User: The target is a DUF4423 domain-containing protein from unclassified Bdellovibrionales, and the binder is a nanobody.
Target sequence: MRDGILVIERMVLESLFKKEKNLMEMERDTGLDAGILKNILSNFMMDNLIKYQRGIYSLNKNEIMGKLKKINDKKQIKEEVSELFTSMINEYFKKIEPDKKNVDLKVRKIWLTPSEEKIFNTYLINLDTFMKNIEQDRKIHPKNEKLKEKKVFIWGATDYSTIANGCLQAI
Starting nanobody: QVQLVETGGGLVQPGGSLRLSCTASGFSSITYYLTWYRQAPGKQRELVAVILADDDGTNYTDSVRGRFTISRDNTKNMVYLQMNSLKPEDTAVYYCNVSPSDSWGQGTQVTVSS

Folding the sequences together gives this model.
Amino acid sequence: MRDGILVIERMVLESLFKKEKNLMEMERDTGLDAGILKNILSNFMMDNLIKYQRGIYSLNKNEIMGKLKKINDKKQIKEEVSELFTSMINEYFKKIEPDKKNVDLKVRKIWLTPSEEKIFNTYLINLDTFMKNIEQDRKIHPKNEKLKEKKVFIWGATDYSTIANGCLQAI
Amino acid sequence: QVQLVETGGGLVQPGGSLRLSCTASGFSSITYYLTWYRQAPGKQRELVAVILADDDGTNYTDSVRGRFTISRDNTKNMVYLQMNSLKPEDTAVYYCNVSPSDSWGQGTQVTVSS
Repeated sequence: MRDGILVIERMVLESLFKKEKNLMEMERDTGLDAGILKNILSNFMMDNLIKYQRGIYSLNKNEIMGKLKKINDKKQIKEEVSELFTSMINEYFKKIEPDKKNVDLKVRKIWLTPSEEKIFNTYLINLDTFMKNIEQDRKIHPKNEKLKEKKVFIWGATDYSTIANGCLQAI
Repeated sequence: QVQLVETGGGLVQPGGSLRLSCTASGFSSITYYLTWYRQAPGKQRELVAVILADDDGTNYTDSVRGRFTISRDNTKNMVYLQMNSLKPEDTAVYYCNVSPSDSWGQGTQVTVSS
């Protein structure tokens, strides 16, 4: 296995962190196609990161602990987050049926006073807190309503000049 | 920048229990895993336990499997390590970490001795 992993590979690995599974259960947990799953699982088996016995995939628990340092370093995570953003941008610009599944993506440039910036940061914290509270409440009060799909939210804010200078370096 | 504060260490007899706590404070960061490491004198820091930041999956190094339990409370920005059946070999400074952060706290000393 290469030094890092792709977003899709991490998704599969984390599914097995929760519980050993057969292929159907992994399809359900990840939402990934079986062909894609089999390719990823085969690569993990070649790298001795997972086992397969009687239809069940499971982690090689000690091998995984040894690998975690490499796949969780700053450089690897930067590359994975970049992959997520690129995928989200590409989905936004795809030609899709007018009534379905467009990514909600916004770019805003705004002048803020220091007081306004504090208020803005409070809204971002509250959004994060809301998501944590949903997760915690589900543990305490299981809901009857079915979970539909795992959602990804990516947000950040900083000075426009900092981002603009970053774009210059990328040229 | 995440700041990490570990608490709950102390001196305990073999077979005893301790519960370590870690508070992660500061701005939100990209966090995939919450972890506990330990470092015994003269040794490198070793990964002991891991939990997914947004799910319930856990894993442990073999020497603590079945004795230690990692858990988290994201609403309080807390990570815990319940350590049972402690052995002298568990003596170390214990550190939490929020991957992929490079930041480390001062750690909390656990000493298992008669």
Everything we discuss is computed, not measured: the structures are predicted, and the binding verdicts rest on how their interfaces score. First mutant: S28N with G57D. Rank it against the starting design, our current lead: which binds the target more strongly?

Reply: The current lead is predicted to bind more strongly, so it stays. Ser28, in CDR1, has no steady target contact, and Asn28 only grazes the target's Asp128. In CDR2, Gly57 lies lightly against the target's Phe17 and Lys18, while Asp57 packs against Lys18. Elsewhere, the binder's Thr75 loses its packing on the target's Lys132. An acid beside a lysine sounds favorable, so these contacts don't really explain the result.

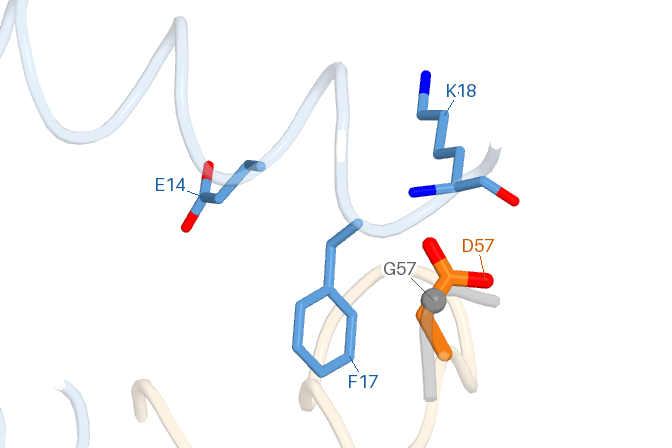
Close-up of G57D near the target's Glu14, Phe17 and Lys18, with the old side chain gray, the new one orange and the target blue. Throughout, dashed lines are the polar contacts of just the one model drawn; the description keeps to bonds found in a majority of the models.

User: Next, G57Y, T58Y and S99T together. Does this combination cost us anything in binding?

Reply: Yes, predicted binding is lost, and the current lead is unchanged. Tyr57 actually gains contacts: it packs on the target's Phe17 and Lys18 and hydrogen-bonds to Phe17's backbone. Its CDR2 neighbor goes the other way, since Thr58 touched Phe17 lightly and Tyr58 has no steady contact. In CDR3, Thr99 packs on the target's Asn72 just as Ser99 did. Perhaps the added bulk at position 58 goes unrewarded, but the three substitutions can't be separated.

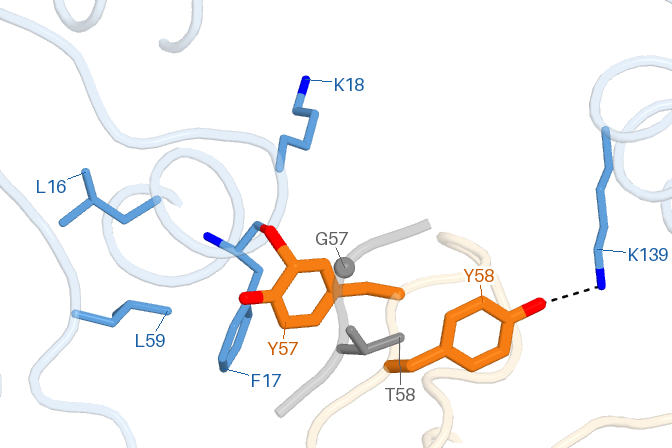
Close-up of G57Y and T58Y, with the target's Leu16, Phe17, Lys18, Leu59 and Lys139.

User: I only have budget for variants that improve binding. Does the mutant with S28K, L52H and S99T qualify?

Reply: It doesn't; predicted binding goes down, and the current lead stays. Lys28 finds no steady contact, as with Ser28, and Thr99 again keeps the packing on the target's Asn72. In CDR2, Leu52 packs on the target's Glu14 and Phe17; His52 does too, and adds a hydrogen bond to Glu14. Val50 gains packing on the target's Met65, while Thr75 loses Lys132. One possible reason is that histidine is more polar than leucine, a poorer match for Phe17.

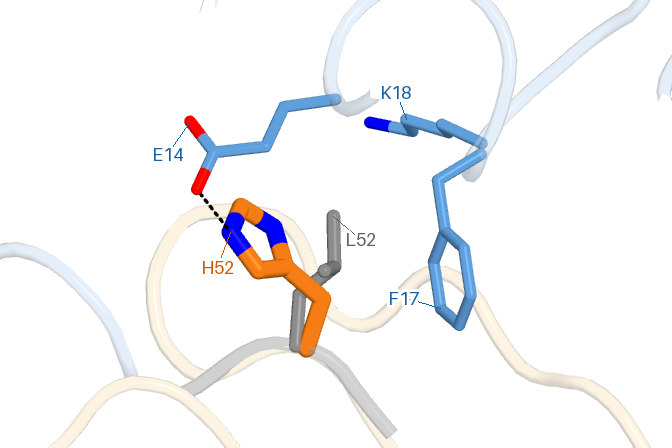
Close-up of L52H beside the target's Glu14, Phe17 and Lys18.

User: Take Y32L, G57F and D102K. Would you expect them to destabilise the complex?

Reply: Yes, the complex is predicted to be strongly destabilised, to the point that the model no longer places the binder with confidence. The current lead stays. There, Tyr32 in CDR1 packs on the target's Arg10 and Ile77, Gly57 sits lightly by Phe17 and Lys18, and Asp102 in CDR3 packs on the target's Lys74 and forms a salt bridge with it. Without a reliable pose, the new contacts can't be read. A likely contributor is D102K, which sets one positive charge against another.

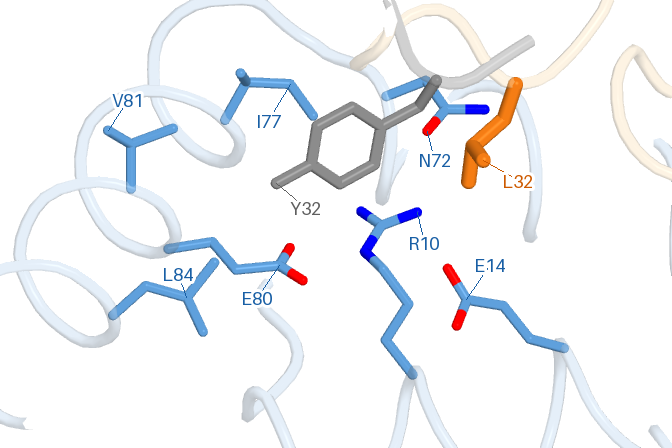
Close-up of Y32L, with the target's Arg10, Glu14, Asn72, Ile77, Glu80, Val81 and Leu84.

User: Now D55E plus P100M. Rank this mutant against the current lead: which binds more strongly?

Reply: The mutant is predicted to be stronger, so both substitutions carry forward in a new current lead. In CDR2, Asp55 had a salt bridge with the target's Lys18; Glu55 keeps it, packs on Lys18 and adds a salt bridge with Lys150. In CDR3, Pro100 packed on the target's Ile77. Met100 packs on Ile77 and Lys74, and its backbone hydrogen-bonds with that of Asn72. Val50 also gains Met65, though Asp102 loses its packing on Lys74. Glutamate's longer side chain may help it serve two lysines, but neither substitution was tested alone.

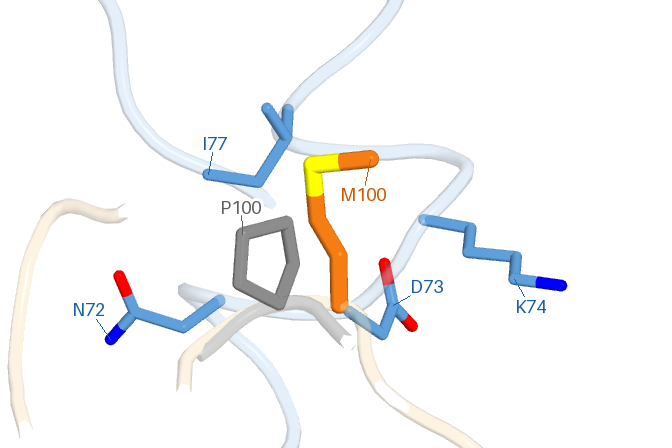
Close-up of P100M, with the target's Asn72, Asp73, Lys74 and Ile77.

User: On that new lead, try Y32H, V50T and A53S. Does the trio cost us any binding?

Reply: Yes, the prediction is a loss, and the current lead holds its place. Tyr32 packs on the target's Arg10, Ile77 and Glu80; His32 keeps the first two but not Glu80. Val50 packs on the target's Phe17, Met65 and Leu68, and Thr50 gives up Met65. Ala53 had only a faint touch on the target's Glu135, which Ser53 loses. The binder's Asp62 also stops packing on the target's Asn62. Threonine is more polar than valine, which may suit this greasy patch less well.

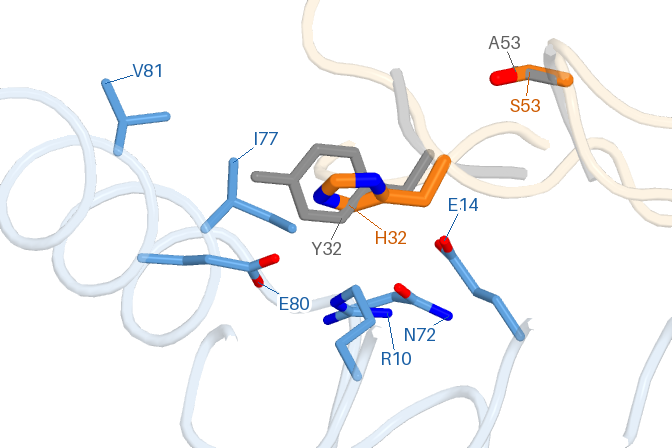
Close-up of Y32H and A53S, with the target's Arg10, Glu14, Asn72, Ile77, Glu80 and Val81.

User: My budget still covers only improvements. Does Y32N with D54E qualify?

Reply: It doesn't; predicted binding falls, and the current lead remains. Asn32 has no steady contact, so the packing of Tyr32 on the target's Arg10, Ile77 and Glu80 disappears. In CDR2, Asp54 sits near the target's Glu135, a like charge, and Glu54 merely brushes that residue. Other losses are Val50's packing on Met65, Arg72's salt bridge with Glu135 and Asn74's hydrogen bond to Glu135. Asparagine is smaller than tyrosine and has no aromatic ring, which probably explains the empty space at 32.

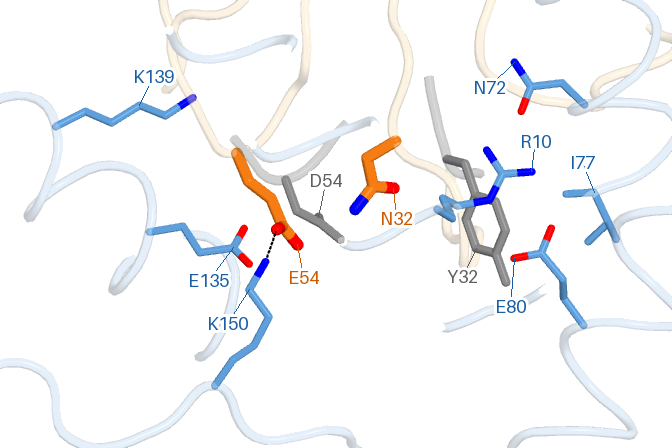
Close-up of Y32N and D54E, with the target's Arg10, Asn72, Ile77, Glu80, Glu135, Lys139 and Lys150.

User: What about I30P, V50L and N59P? Would you expect that mutant to destabilise the complex?

Reply: Yes, the complex is predicted to be much less stable, and the current lead stays. In CDR1, Ile30 packs on the target's Val81, whereas Pro30 packs on Ile77. Leu50 keeps only Phe17 of Val50's three partners. In CDR2, Asn59 packs on the target's Phe17, Lys61 and Met65 and hydrogen-bonds to Lys61's backbone; Pro59 retains just a light touch on Phe17. Tyr33 gains a hydrogen bond to the target's Glu14, yet Leu52 loses Phe17. Proline's side chain can't form the hydrogen bond that asparagine's does, a plausible part of the damage.

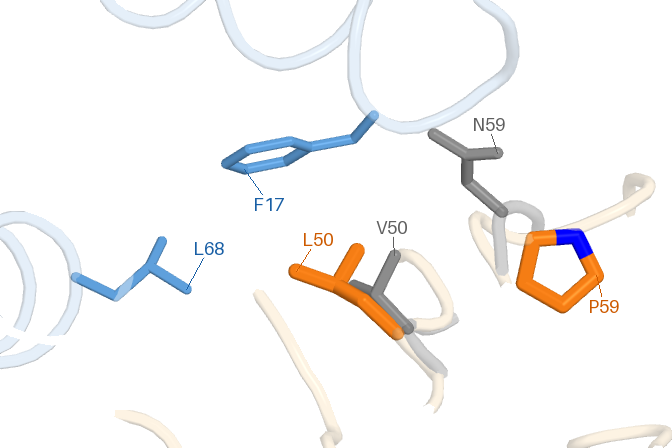
Close-up of V50L and N59P near the target's Phe17 and Leu68, with the old binder laid onto the new pose.

User: Next is L52R, D56E and D102L. Which is stronger, this mutant or the current lead?

Reply: The current lead, by a wide margin in the predictions, so it is kept. The mutant has no trustworthy pose. In the lead, Leu52 packs on the target's Glu14 and Phe17, Asp56 in CDR2 forms a salt bridge with Lys139, and Asp102 forms one with Lys74. D56E preserves the charge, but D102L removes it, and leucine can't pair with Lys74. That may be part of the loss; the trio doesn't say how much.

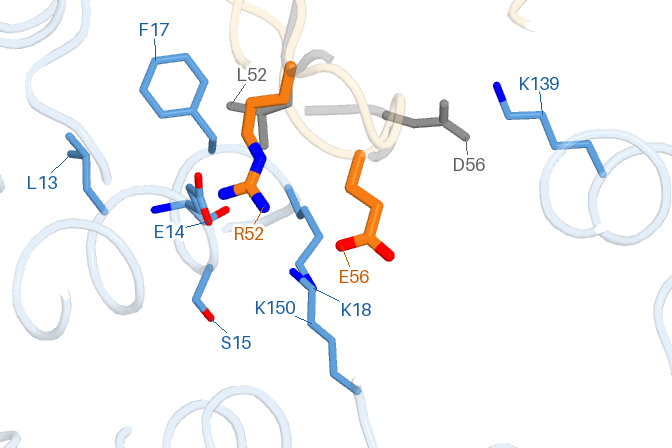
Close-up of L52R and D56E, the mutant laid onto the earlier design's pose, with the target's Leu13, Glu14, Ser15, Phe17, Lys18, Lys139 and Lys150.

User: Does pairing I30S with G57D cost us anything in binding?

Reply: Yes, a large predicted loss, and the current lead is unchanged. Ile30's packing on the target's Val81 vanishes, as Ser30 has no steady contact. Asp57 packs on the target's Phe17 and Lys18, more than Gly57 manages. Ser99 gains a hydrogen bond to Asn72 and packing on Ile77, but Val50 loses Met65, Arg72 its salt bridge with Glu135, and Thr75 Lys132. Serine is probably too small and polar to replace isoleucine against Val81.

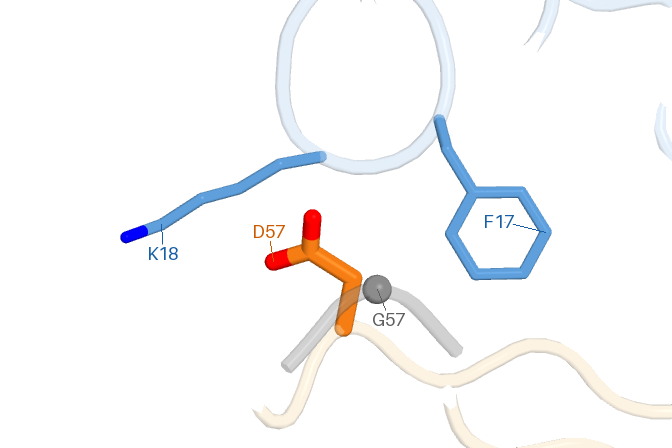
Close-up of G57D beside the target's Phe17 and Lys18.

User: L52Y and D102R come next. Do they qualify for a budget reserved for better binders?

Reply: They don't; predicted binding drops sharply, and the current lead stays. Again the model gives no dependable pose, so only the old contacts can be described: Leu52 on the target's Glu14 and Phe17, and Asp102 in its salt bridge with Lys74. Arg102 would probably repel Lys74 where aspartate attracted it. How much L52Y adds is unknown.

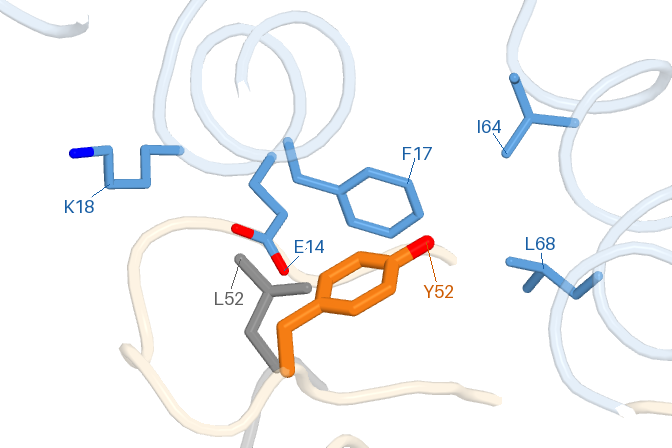
Close-up of L52Y, the mutant laid onto the earlier design's pose, with the target's Glu14, Phe17, Lys18, Ile64 and Leu68.

User: Would you expect V50T with N59S to destabilise the complex?

Reply: Yes, strongly, according to the predictions, and the current lead is retained. Thr50 still packs on the target's Phe17, Met65 and Leu68, so the visible change is at 59. Ser59 keeps Phe17 but loses Lys61, Met65 and the hydrogen bond to Lys61's backbone. Asp62 also loses its packing on the target's Asn62. Serine's shorter side chain may simply not reach as far as asparagine's, although V50T can't be cleared of blame.

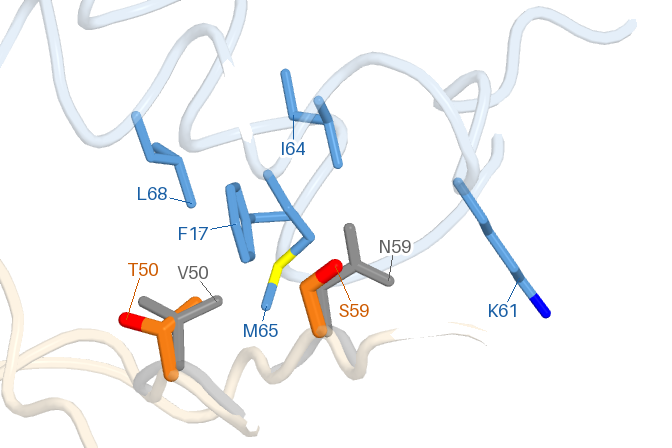
Close-up of V50T and N59S, with the target's Phe17, Lys61, Ile64, Met65 and Leu68.

User: Now Y33L, G57L and M100A. Rank the mutant against the current lead.

Reply: The mutant is predicted to bind more strongly, and it becomes the current lead with all three substitutions. In CDR1, Leu33 packs on the target's Leu68 and Asn72, as Tyr33 did. Leu57 packs on Phe17 and Lys18, which Gly57 only skimmed. Ala100 gives up Lys74 but keeps Ile77 and the backbone hydrogen bond with Asn72. Ser99 gains a hydrogen bond to Asn72, Thr61 packs on Met65, and Leu47 trades Leu68 for Lys69. Against that, Glu55 loses Lys18. Leucine's greasy side chain beside Phe17 may help, but the three changes arrive together.

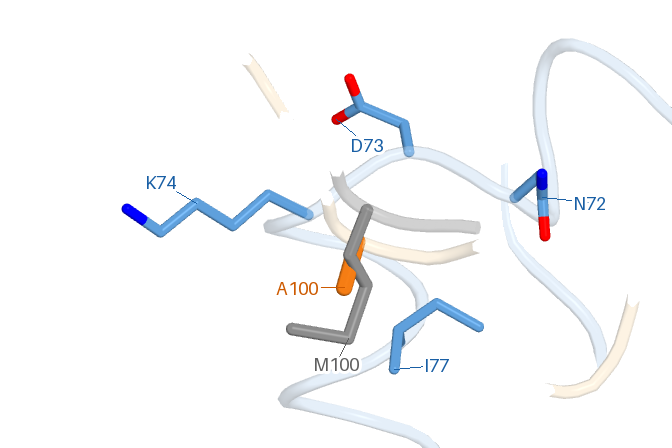
Close-up of M100A, with the target's Asn72, Asp73, Lys74 and Ile77.

User: Starting from that lead, does Y32V with L52R cost us binding?

Reply: Yes, the predicted loss is large, and the current lead stands. No reliable pose emerges. What is at stake is Tyr32's packing on the target's Arg10 and Ile77, and Leu52's on Glu14 and Phe17. Arginine puts a bulky charge where a greasy leucine met Phe17, a likely but unisolated problem.

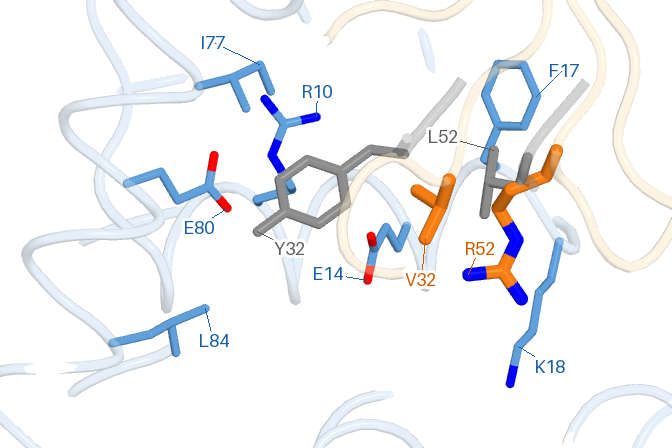
Close-up of Y32V and L52R, with the target's Arg10, Glu14, Phe17, Lys18, Ile77, Glu80 and Leu84.

User: And D56K, S99T and A100V: does that mutant qualify as an improvement?

Reply: It doesn't; predicted binding goes down steeply, and the current lead is kept. The pose is once more unreliable. In the lead, Asp56 forms a salt bridge with the target's Lys139, Ser99 hydrogen-bonds to Asn72 and packs on Ile77, and Ala100 packs on Ile77 while its backbone bonds with Asn72's. D56K probably turns attraction to Lys139 into repulsion; the shares of S99T and A100V are unclear.

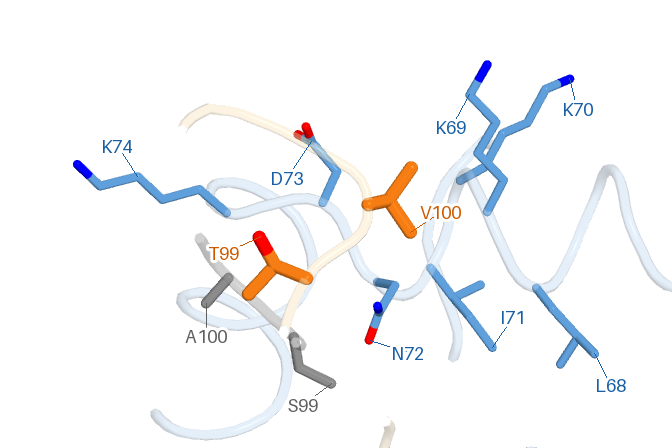
Close-up of S99T and A100V, the mutant laid onto the earlier design's pose, with the target's Leu68, Lys69, Lys70, Ile71, Asn72, Asp73 and Lys74.

User: So which design finishes best, and what does this target want from a binder?

Reply: The best is the mutant that brought in Y33L, G57L and M100A on top of D55E. Relative to the start it carries Y33L, D55E, G57L and P100A, and it is predicted to bind far more strongly.
Final design: QVQLVETGGGLVQPGGSLRLSCTASGFSSITYLLTWYRQAPGKQRELVAVILADEDLTNYTDSVRGRFTISRDNTKNMVYLQMNSLKPEDTAVYYCNVSASDSWGQGTQVTVSS

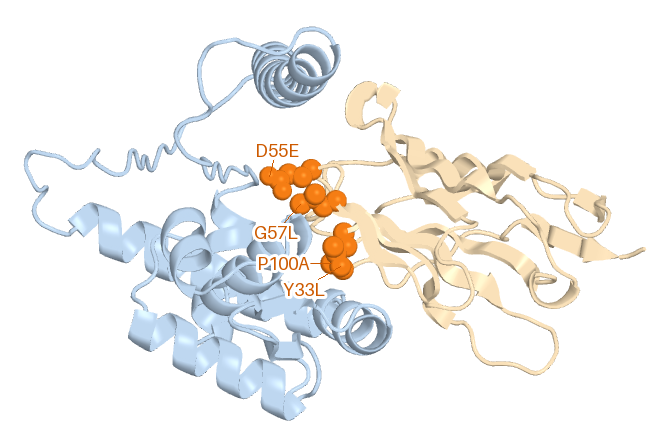
The whole final complex, target pale blue and binder pale orange, with the side chains that differ from the start as orange spheres.

The predictions favor a greasy center with acids around it. Keep Ile30 for the target's Ile77 and Val81, Val50 for Phe17, and Leu52 for Phe17 and Glu14. Every replacement tried at these positions sat in a weaker mutant, though always in company. Tyr32 belongs with them: leucine, histidine, asparagine and valine all came with losses. Leu33 and Leu57 arrived together in a gain, whereas aspartate, tyrosine and phenylalanine at 57 did not.

Around that center, the target's lysines call for acids: Asp54 and Glu55 for Lys150, Asp56 for Lys139, and Asp102 for Lys74. Avoid lysine or arginine at 56 and 102, where each coincided with a lost pose; losing the charge at 102 did too. Keep Asn59, whose side chain both packs and hydrogen-bonds to Lys61's backbone; proline and serine gave up that bond. In CDR3, favor Ser99 and a small Ala100, which leaves the backbone bond with Asn72 in place. Since most substitutions were tested in groups, treat these as predicted preferences, not proven rules.